# Side-chain changes in a nanobody against a Lysobacter DUF4189 protein

The target is a DUF4189 domain-containing protein from an unclassified Lysobacter.

Target sequence: MGAPSAGQPSQPRGPQWQSRFGAMSIDYTRGKLGTASNMANTRKAEKAAIAQCRANGGDDSSCKKNLLSWGNGCGVVAWGASFAAMRSGASVDAAAGEALQVCGQNTGDCQIYYSGCSYPVQY

Starting nanobody, numbered sequentially along the chain: EVQLVESGGGLVQPGGSLRLSCVGSGRNSNLVNSGWYRQAPGQEPEFLARIYFLGRTDYADSVKGRFTISRDLAKSTVYLQMDYLKPEDTAVYYCNADSFYSPNPAWGQGTQVTVSS

Modelled complex:
């Protein structure tokens, strides 16, 4: 009996969301960055970022070692005179604020040199 | 790709100083690994100095103590300060640099340095 529940709220069905994932990989010795956005899962994002880091001239072991992934948000790279920081957050501003703070605690001249977002998609 | 333009060369007396600049522009102009080279006519190119992504530097023995590489990340610029110049330093000076996204460095067109009395 699928009777309407008089005690249950009659709520419209909410939006349907699909998570999206991103990743960054960096070779700190050679200064090579690989990135991926809007991937279906973390594993795909990480593999794509590592592959791009290598394609851009990064060393395989460094590209695999220095990896950051996130879901439904943004990643950034801050870079200064003698330090770089990778951070993620719910927005570019949130990730950038943290990345610049960490970078600035370690060196001067810090700025954002990459940002990329992988927000959930609605269907 | 990054494009590089050197400047600051010229004629200088022995013992003098010059500061060369290498400005990066274009797509992906972040100079993550930059170096200076020189070539006199009829000679092989000579490495002089390099600055790496996180600021470490290397120098050729022939210029150590006289030349200093530095950079300004916000201006996408790499510098070579050259002190105590000698006639043997006469050459065309080239910079190279790569970016986060390129496996091969770009080269500038060069700037002439002439040291003579």
């Amino acid at each position: 009996m699928g009777a309407p529940s008089a005690g249950q709220p009659s709520q419209p069905r909410g939006p349907q969301w699909q998570s999206r994932f991103g990743a960054m990989s960096i070779d700190y010795t050679r200064g090579k960055l690989g990135t991926a956005s809007n991937m279906a899962n973390t594993r795909k994002a990480e593999k794509a970022a590592i592959a791009q880091c290598r394609a851009n001239g990064g060393d395989d072991s460094s590209c695999k070692k220095n990896l950051l992934s996130w879901g439904n948000g943004c990643g950034v790279v801050a870079w200064g005179a003698s330090f770089a920081a990778m951070r993620s957050g719910a927005s570019v501003d949130a990730a950038a604020g943290e990345a610049l703070q960490v970078c600035g605690q370690n060196t001067g001249d810090c700025q954002i040199y990459y940002s990329g977002c992988s927000y959930p998609v609605q269907y | 790709e990054v494009q590089l333009v050197e400047s600051g060369g010229g004629l200088v007396q022995p013992g003098g100083s010059l500061r060369l600049s290498c400005v990066g522009s274009g797509r992906n102009s972040n100079l993550v690994n930059s170096g200076w080279y020189r070539q006199a006519p009829g000679q092989e190119p000579e490495f002089l100095a390099r600055i790496y992504f996180l600021g470490r530097t290397d120098y050729a023995d022939s210029v150590k103590g006289r030349f200093t590489i530095s950079r300004d990340l916000a201006k996408s610029t790499v510098y070579l300060q050259m002190d105590y110049l000698k006639p043997e330093d006469t050459a065309v000076y080239y910079c190279n640099a790569d970016s986060f996204y390129s496996p091969n460095p770009a080269w500038g067109q060069g700037t002439q340095v002439t040291v003579s009395s």

All structures and binding effects described here are computed, and none has been measured.

## 1. L31Y and F53L

Binder L31, in CDR1, only grazes target W79. Binder F53, in CDR2, lies against target I26, Y28, G31, W79 and A84, and its backbone hydrogen-bonds to W79. Changing them to tyrosine and leucine brings a large predicted loss, so the starting design remains the parent sequence.

Y31 is as marginal as the leucine it replaces. L53 keeps the hydrogen bond but no longer reaches target I26 or A84. It may fill this hydrophobic site less well than a phenyl ring, though either change could be responsible.

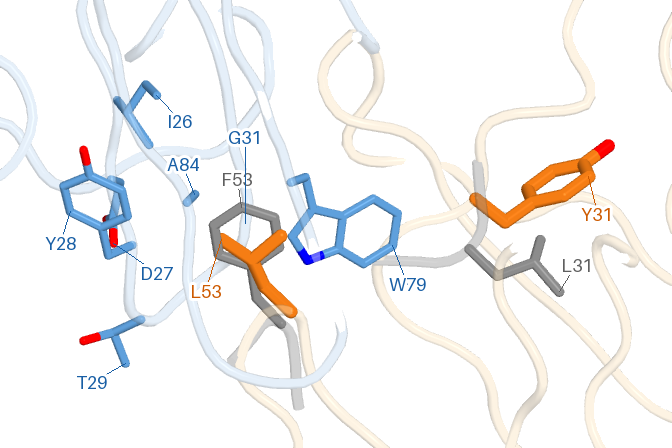
F53L and L31Y near target I26, Y28, G31, W79 and A84, with old side chains gray, new ones orange and target residues blue. These views use one predicted model apiece and draw its polar contacts as dashes; the discussion ignores those that don't recur across predictions.

## 2. F53P and F100L

Proline replaces the F53 ring, and leucine replaces F100 in CDR3, which rests on target L33, W79 and Y113 and shares a backbone hydrogen bond with L33. Predicted affinity decreases sharply, and both changes are dropped.

No reliable bound arrangement emerges. The binder has given up both rings that touch target W79, and their separate effects cannot be distinguished.

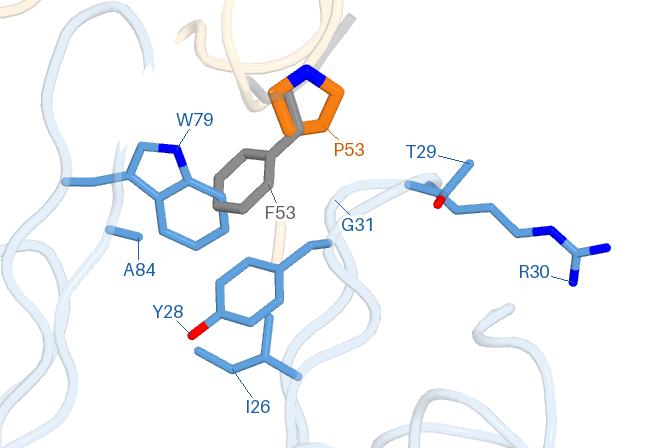
F53P with target I26, Y28, G31, W79 and A84.

## 3. F100R

This variant puts arginine in place of the ring that meets target L33, W79 and Y113. Predicted binding is essentially unchanged, and the parent sequence keeps F100.

R100 retains the backbone bond to target L33 and the packing on L33 and Y113. It loses target W79 but forms hydrogen bonds with N56 and the backbone of Y113. Its long aliphatic stem probably stands in for part of the ring, while the new polar contacts make up the difference.

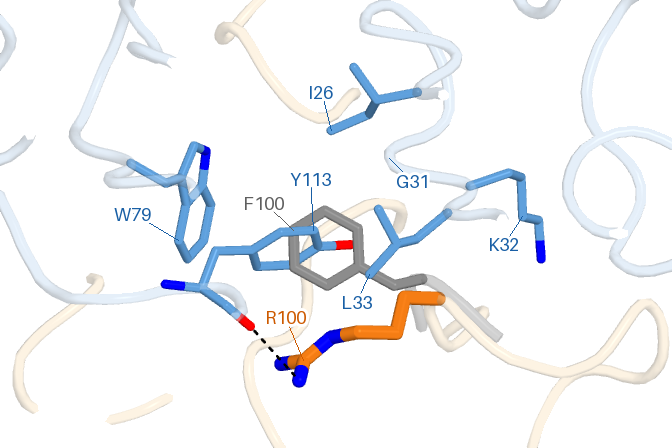
F100R with target L33, W79 and Y113.

## 4. G55W

Binder G55, in CDR2, makes only glancing contact with target A81. With tryptophan here, predicted binding is greatly reduced, and glycine stays.

The complex cannot be modelled with confidence. There may be no room for an indole, or the loop may need a backbone conformation that glycine adopts most easily.

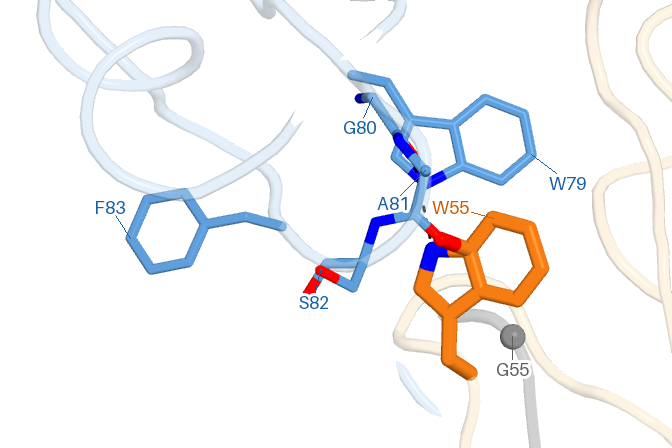
G55W beside target W79 through F83.

## 5. V32I and S102F

Binder V32, in CDR1, sits against target G31 and W79, while the backbone of S102, in CDR3, hydrogen-bonds to target K32. Enlarging them to isoleucine and phenylalanine gives a large predicted loss. Neither change is kept.

The variant has no dependable docking position. Crowding is plausible at either site, but the pair does not show which matters.

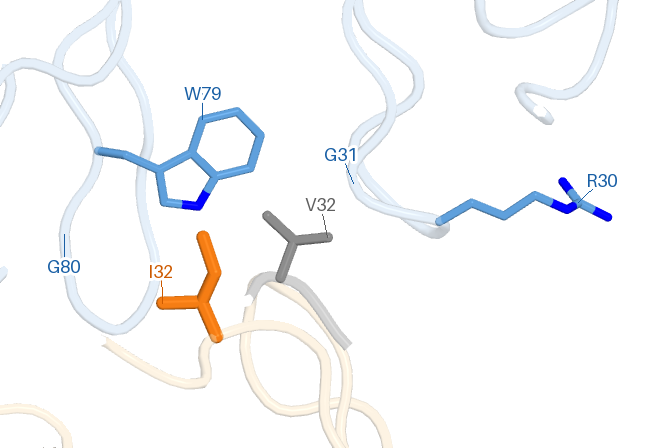
V32I with target R30, G31, W79 and G80.

## 6. N30G

Glycine replaces N30, a CDR1 residue that leans on target Y113. Predicted affinity increases, and this variant becomes the parent sequence.

G30 merely brushes target W79, and binder L54 loses its contact with target Y28, so the contacts do not explain the gain. Glycine may let CDR1 settle with less strain.

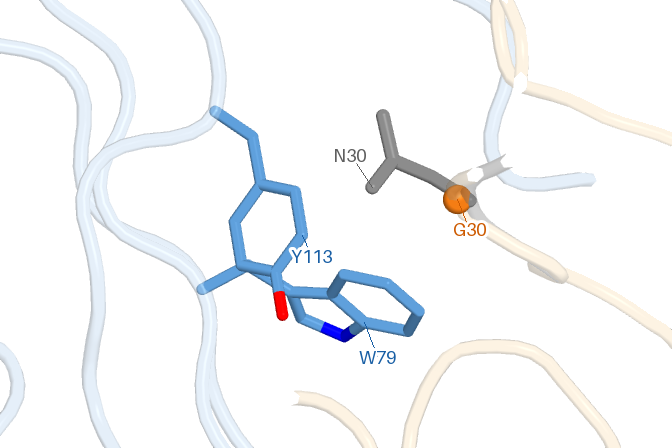
N30G near target W79 and Y113.

## 7. L54S

In the parent sequence, CDR2 residue L54 covers target S82 and F83. Serine at this position causes predicted affinity to fall steeply, and leucine is retained.

S54 moves to target T29, and the backbones of binder residues 53 and 54 both hydrogen-bond to that residue's backbone. Meanwhile binder F53 loses target I26 and Y28, and binder V32 loses W79. Leucine likely holds the loop on the hydrophobic surface, a role the new hydrogen bonds do not replace.

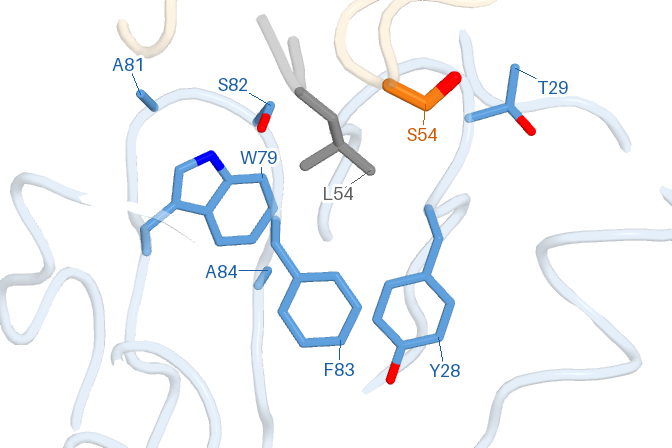
L54S with target Y28, T29, S82 and F83.

## 8. F53Q and Y101F

Glutamine replaces F53 in its site among target I26, Y28, G31, W79 and A84. Binder Y101, a CDR3 residue touching target L33, also loses its hydroxyl. The result is a large predicted loss, and the parent sequence stands.

The binder cannot be placed with any certainty. An amide in a hydrophobic site is the likelier cause, although Y101F is not tested alone.

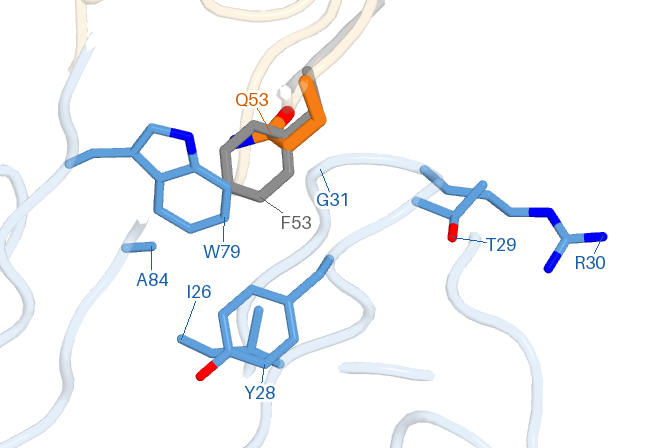
F53Q with target I26, Y28, G31, W79 and A84.

## 9. P103L

Binder P103, in CDR3, rests against N56 at the end of a target helix. Predicted binding is reduced when it becomes leucine, so the change is set aside.

L103 only skims target A55, N56 and G57, and binder N33 loses a hydrogen bond to the backbone of target R30. This small, largely polar patch seems to offer leucine little to pack against.

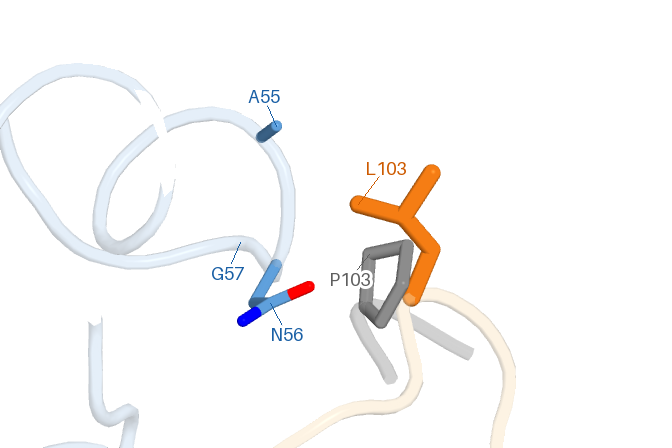
P103L near target A55, N56 and G57.

## 10. F53M

Methionine now takes the place of the ring lying against target I26, Y28, G31, W79 and A84. Predicted affinity decreases, and F53 stays.

M53 keeps the backbone hydrogen bond and all the packing except that on target A84. Binder D72 also comes close to the like-charged target D109. A flexible hydrophobic chain appears to be only a partial substitute for a flat, rigid ring.

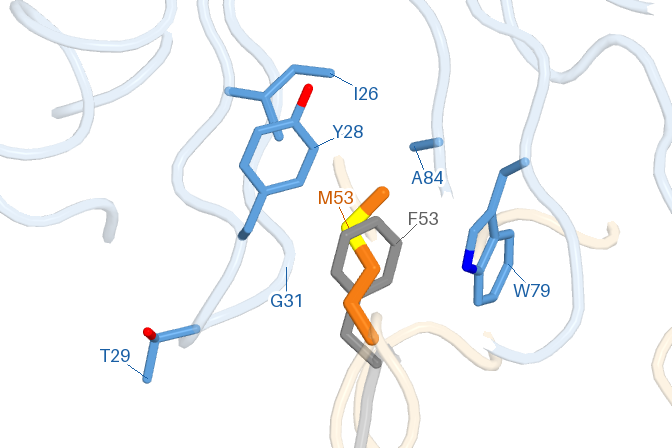
F53M with target I26, Y28, G31, W79 and A84.

## 11. F100P

This variant introduces proline at F100, which in the parent sequence touches target G31, L33, W79 and Y113 and pairs with the L33 backbone. Predicted binding is much reduced, and the change is discarded.

No trustworthy complex is obtained. Proline has no backbone NH and little reach, so it could disrupt both the pairing with the target strand and the packing beside it.

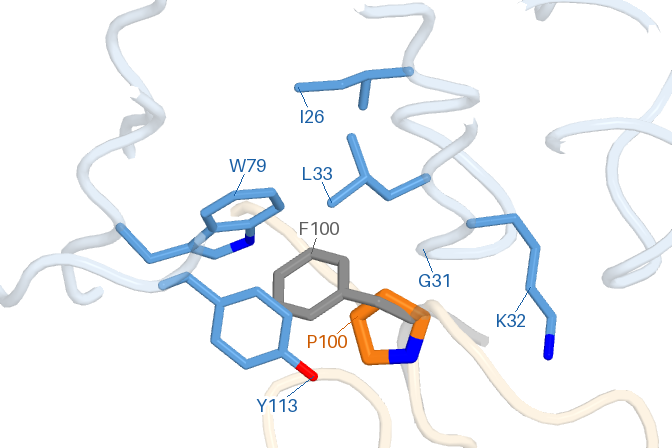
F100P with target G31, L33, W79 and Y113.

## 12. F53N

Asparagine replaces F53, whose ring spans the target surface from I26 and Y28 to W79 and A84. A large predicted loss follows, and the parent sequence is kept.

The binding mode becomes uncertain, as it does in the variant containing glutamine here. With a single change, the result points more directly to this site's need for a sizeable hydrophobic group.

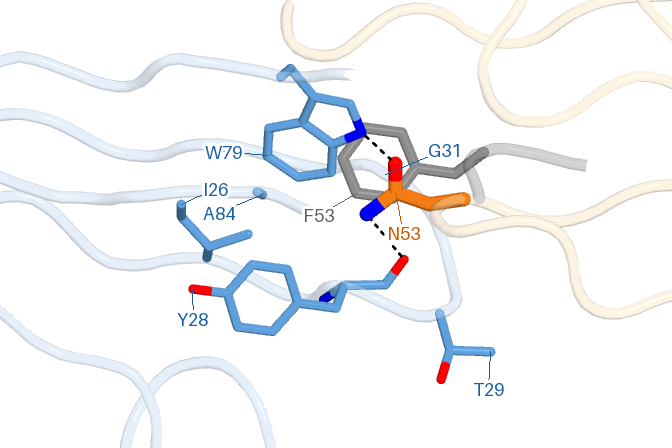
F53N with target I26, Y28, G31, W79 and A84.

## 13. V32I

Binder V32, which packs against target W79 in the parent sequence, becomes isoleucine with no accompanying change. Predicted affinity decreases greatly, and valine remains.

I32 touches both target G31 and W79, so no lost contact accounts for the result. The extra carbon may overfill a tight space. This change could also have been enough to cause the loss in variant 5.

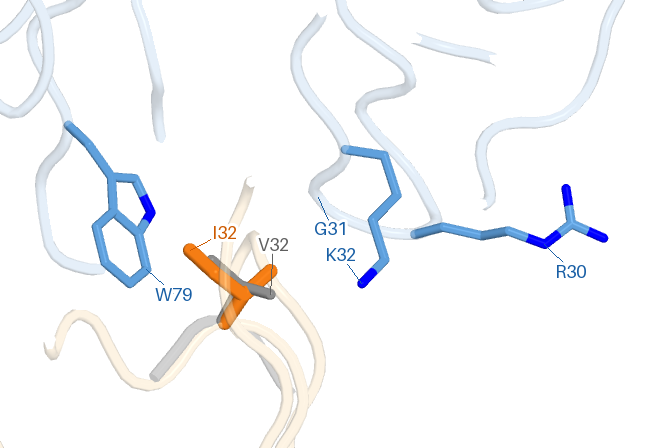
V32I with target R30, G31, K32 and W79.

## 14. L54Q

Glutamine, similar to leucine in size but polar, replaces L54 against target S82 and F83. The predicted loss is large, and the variant is not carried forward.

Its position on the target is left unresolved. Together with L54S, this suggests that the surface around target F83 needs a hydrophobic partner and that bulk alone is insufficient.

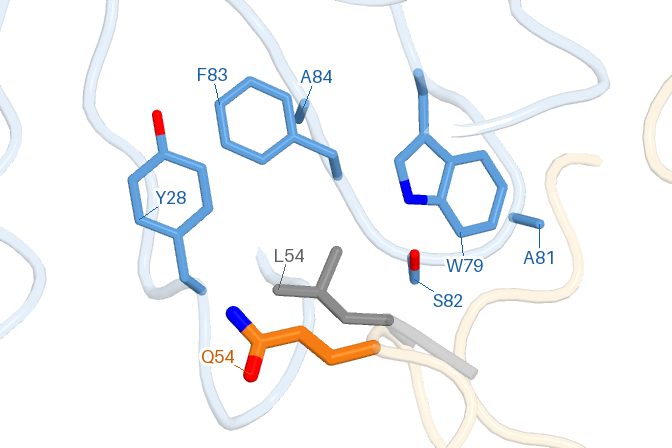
L54Q with target Y28, S82 and F83.

## 15. F100I

Isoleucine replaces the F100 ring over target G31, L33, W79 and Y113. Predicted binding is strongly reduced, so F100 is retained.

The model offers no convincing placement. Since arginine is tolerated, hydrophobicity alone is probably not the requirement. Phenylalanine and arginine both carry a flat group well away from the backbone, whereas isoleucine is shorter and branches immediately.

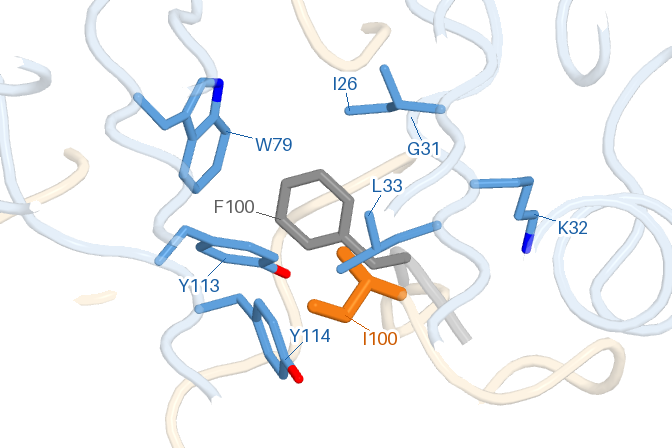
F100I with target G31, L33, W79 and Y113.

## 16. S99P

Binder S99, in CDR3, hydrogen-bonds through its backbone to target K32. Changing it to proline produces a large predicted loss, and the parent sequence is unaltered.

P99 keeps that bond, but contacts shift elsewhere. Binder F100 trades target G31 for K32, Y101 leaves target L33, and F53 loses its hydrogen bond to target W79. The constrained proline backbone may reshape CDR3 and shift the whole binder.

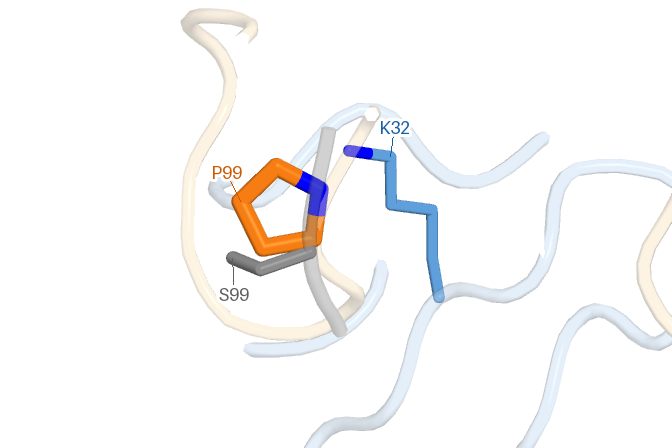
S99P beside target K32.

## 17. S102L

Leucine replaces S102, another CDR3 residue whose backbone bonds to target K32. Predicted affinity drops substantially, and serine stays.

L102 has only faint contact with target K32 and N56. Its backbone hydrogen bond is gone, as is the bond from binder N33 to target R30. A small polar residue probably helps the loop hold its shape around the lysine, which also fits the variant containing S102F.

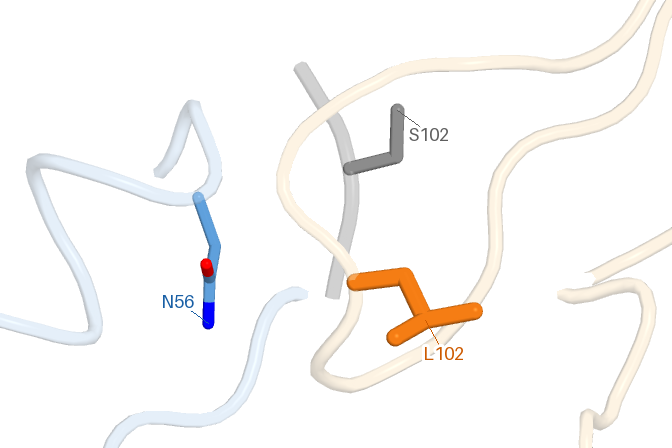
S102L near target N56.

## 18. S99T

Threonine adds a methyl group to S99, whose target contact is the backbone hydrogen bond to K32. Predicted binding is improved, and T99 joins G30 in the parent sequence.

The bond persists and no new contact appears to explain the gain. A β-branched residue may steady an extended backbone without the distortion proline seems to impose.

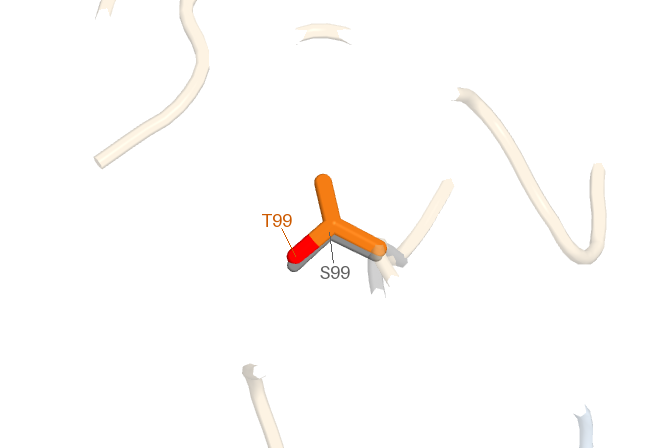
The S99T change in close-up.

## 19. Y52L and P103K

Binder Y52, in CDR2, has no persistent target contact, while P103 rests on target N56. Replacing them with leucine and lysine gives a predicted gain, and both changes are carried forward.

L52 likewise makes no steady contact. K103 forms a backbone-to-backbone hydrogen bond with target N56 and packs against G57, while binder F53 loses target I26. Lysine supplies a backbone NH that proline lacks, but so does leucine, which gives a predicted loss at this position. A long polar side chain may suit the helix end better, though the gain cannot be assigned to either change alone.

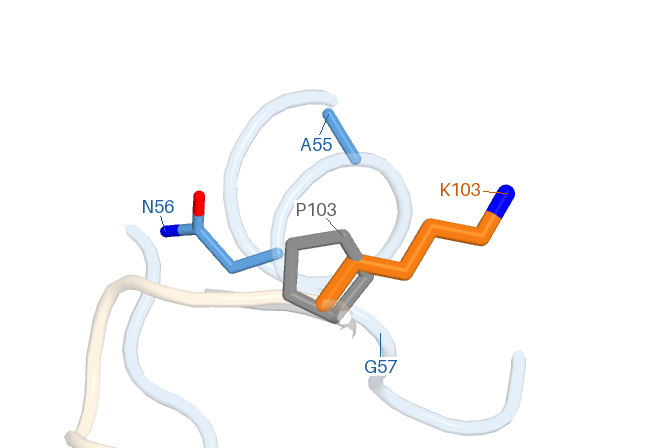
P103K with target A55, N56 and G57.

## The resulting design

The best design carries N30G, Y52L, S99T and P103K. Its predicted affinity is far higher than that of the starting nanobody, and its interface is modelled with confidence.

Final sequence: EVQLVESGGGLVQPGGSLRLSCVGSGRNSGLVNSGWYRQAPGQEPEFLARILFLGRTDYADSVKGRFTISRDLAKSTVYLQMDYLKPEDTAVYYCNADTFYSKNPAWGQGTQVTVSS

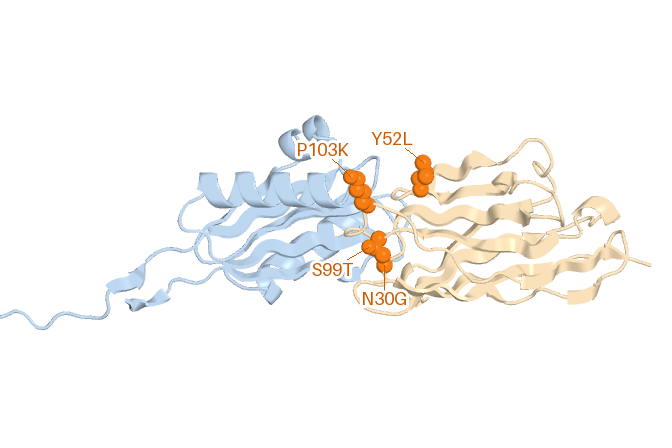
The whole final complex, with the target pale blue, the binder pale orange and side chains that differ from the start shown as orange spheres.

## What the target wants from a binder

The predictions favor close hydrophobic packing around target W79 and the neighboring Y28, F83 and A84. Binder position 53 does best with phenylalanine, position 54 with a hydrophobic residue such as leucine, and position 32 with the compact valine. The framework also takes part, with binder L73 against target W79 and G80 and R71 bonded to the target A81 backbone, although neither is varied.

At the target's G31–L33 strand, the predictions favor a CDR3 that preserves its backbone hydrogen bonds. Target K32 forms a salt bridge with binder D98 and bonds to the backbones of T99 and S102. Position 100 needs a long side chain with a flat end, phenylalanine or arginine, to span target L33 and Y113, with binder Y101 alongside on L33. Glycine is favored at binder position 30, threonine at 99, and lysine at 103 together with leucine at 52.

The changes to avoid, according to the predictions, are polar residues at binder positions 53 and 54, added bulk at 32, 55 and 102, proline at 99 or 100, isoleucine at 100 and leucine at 103.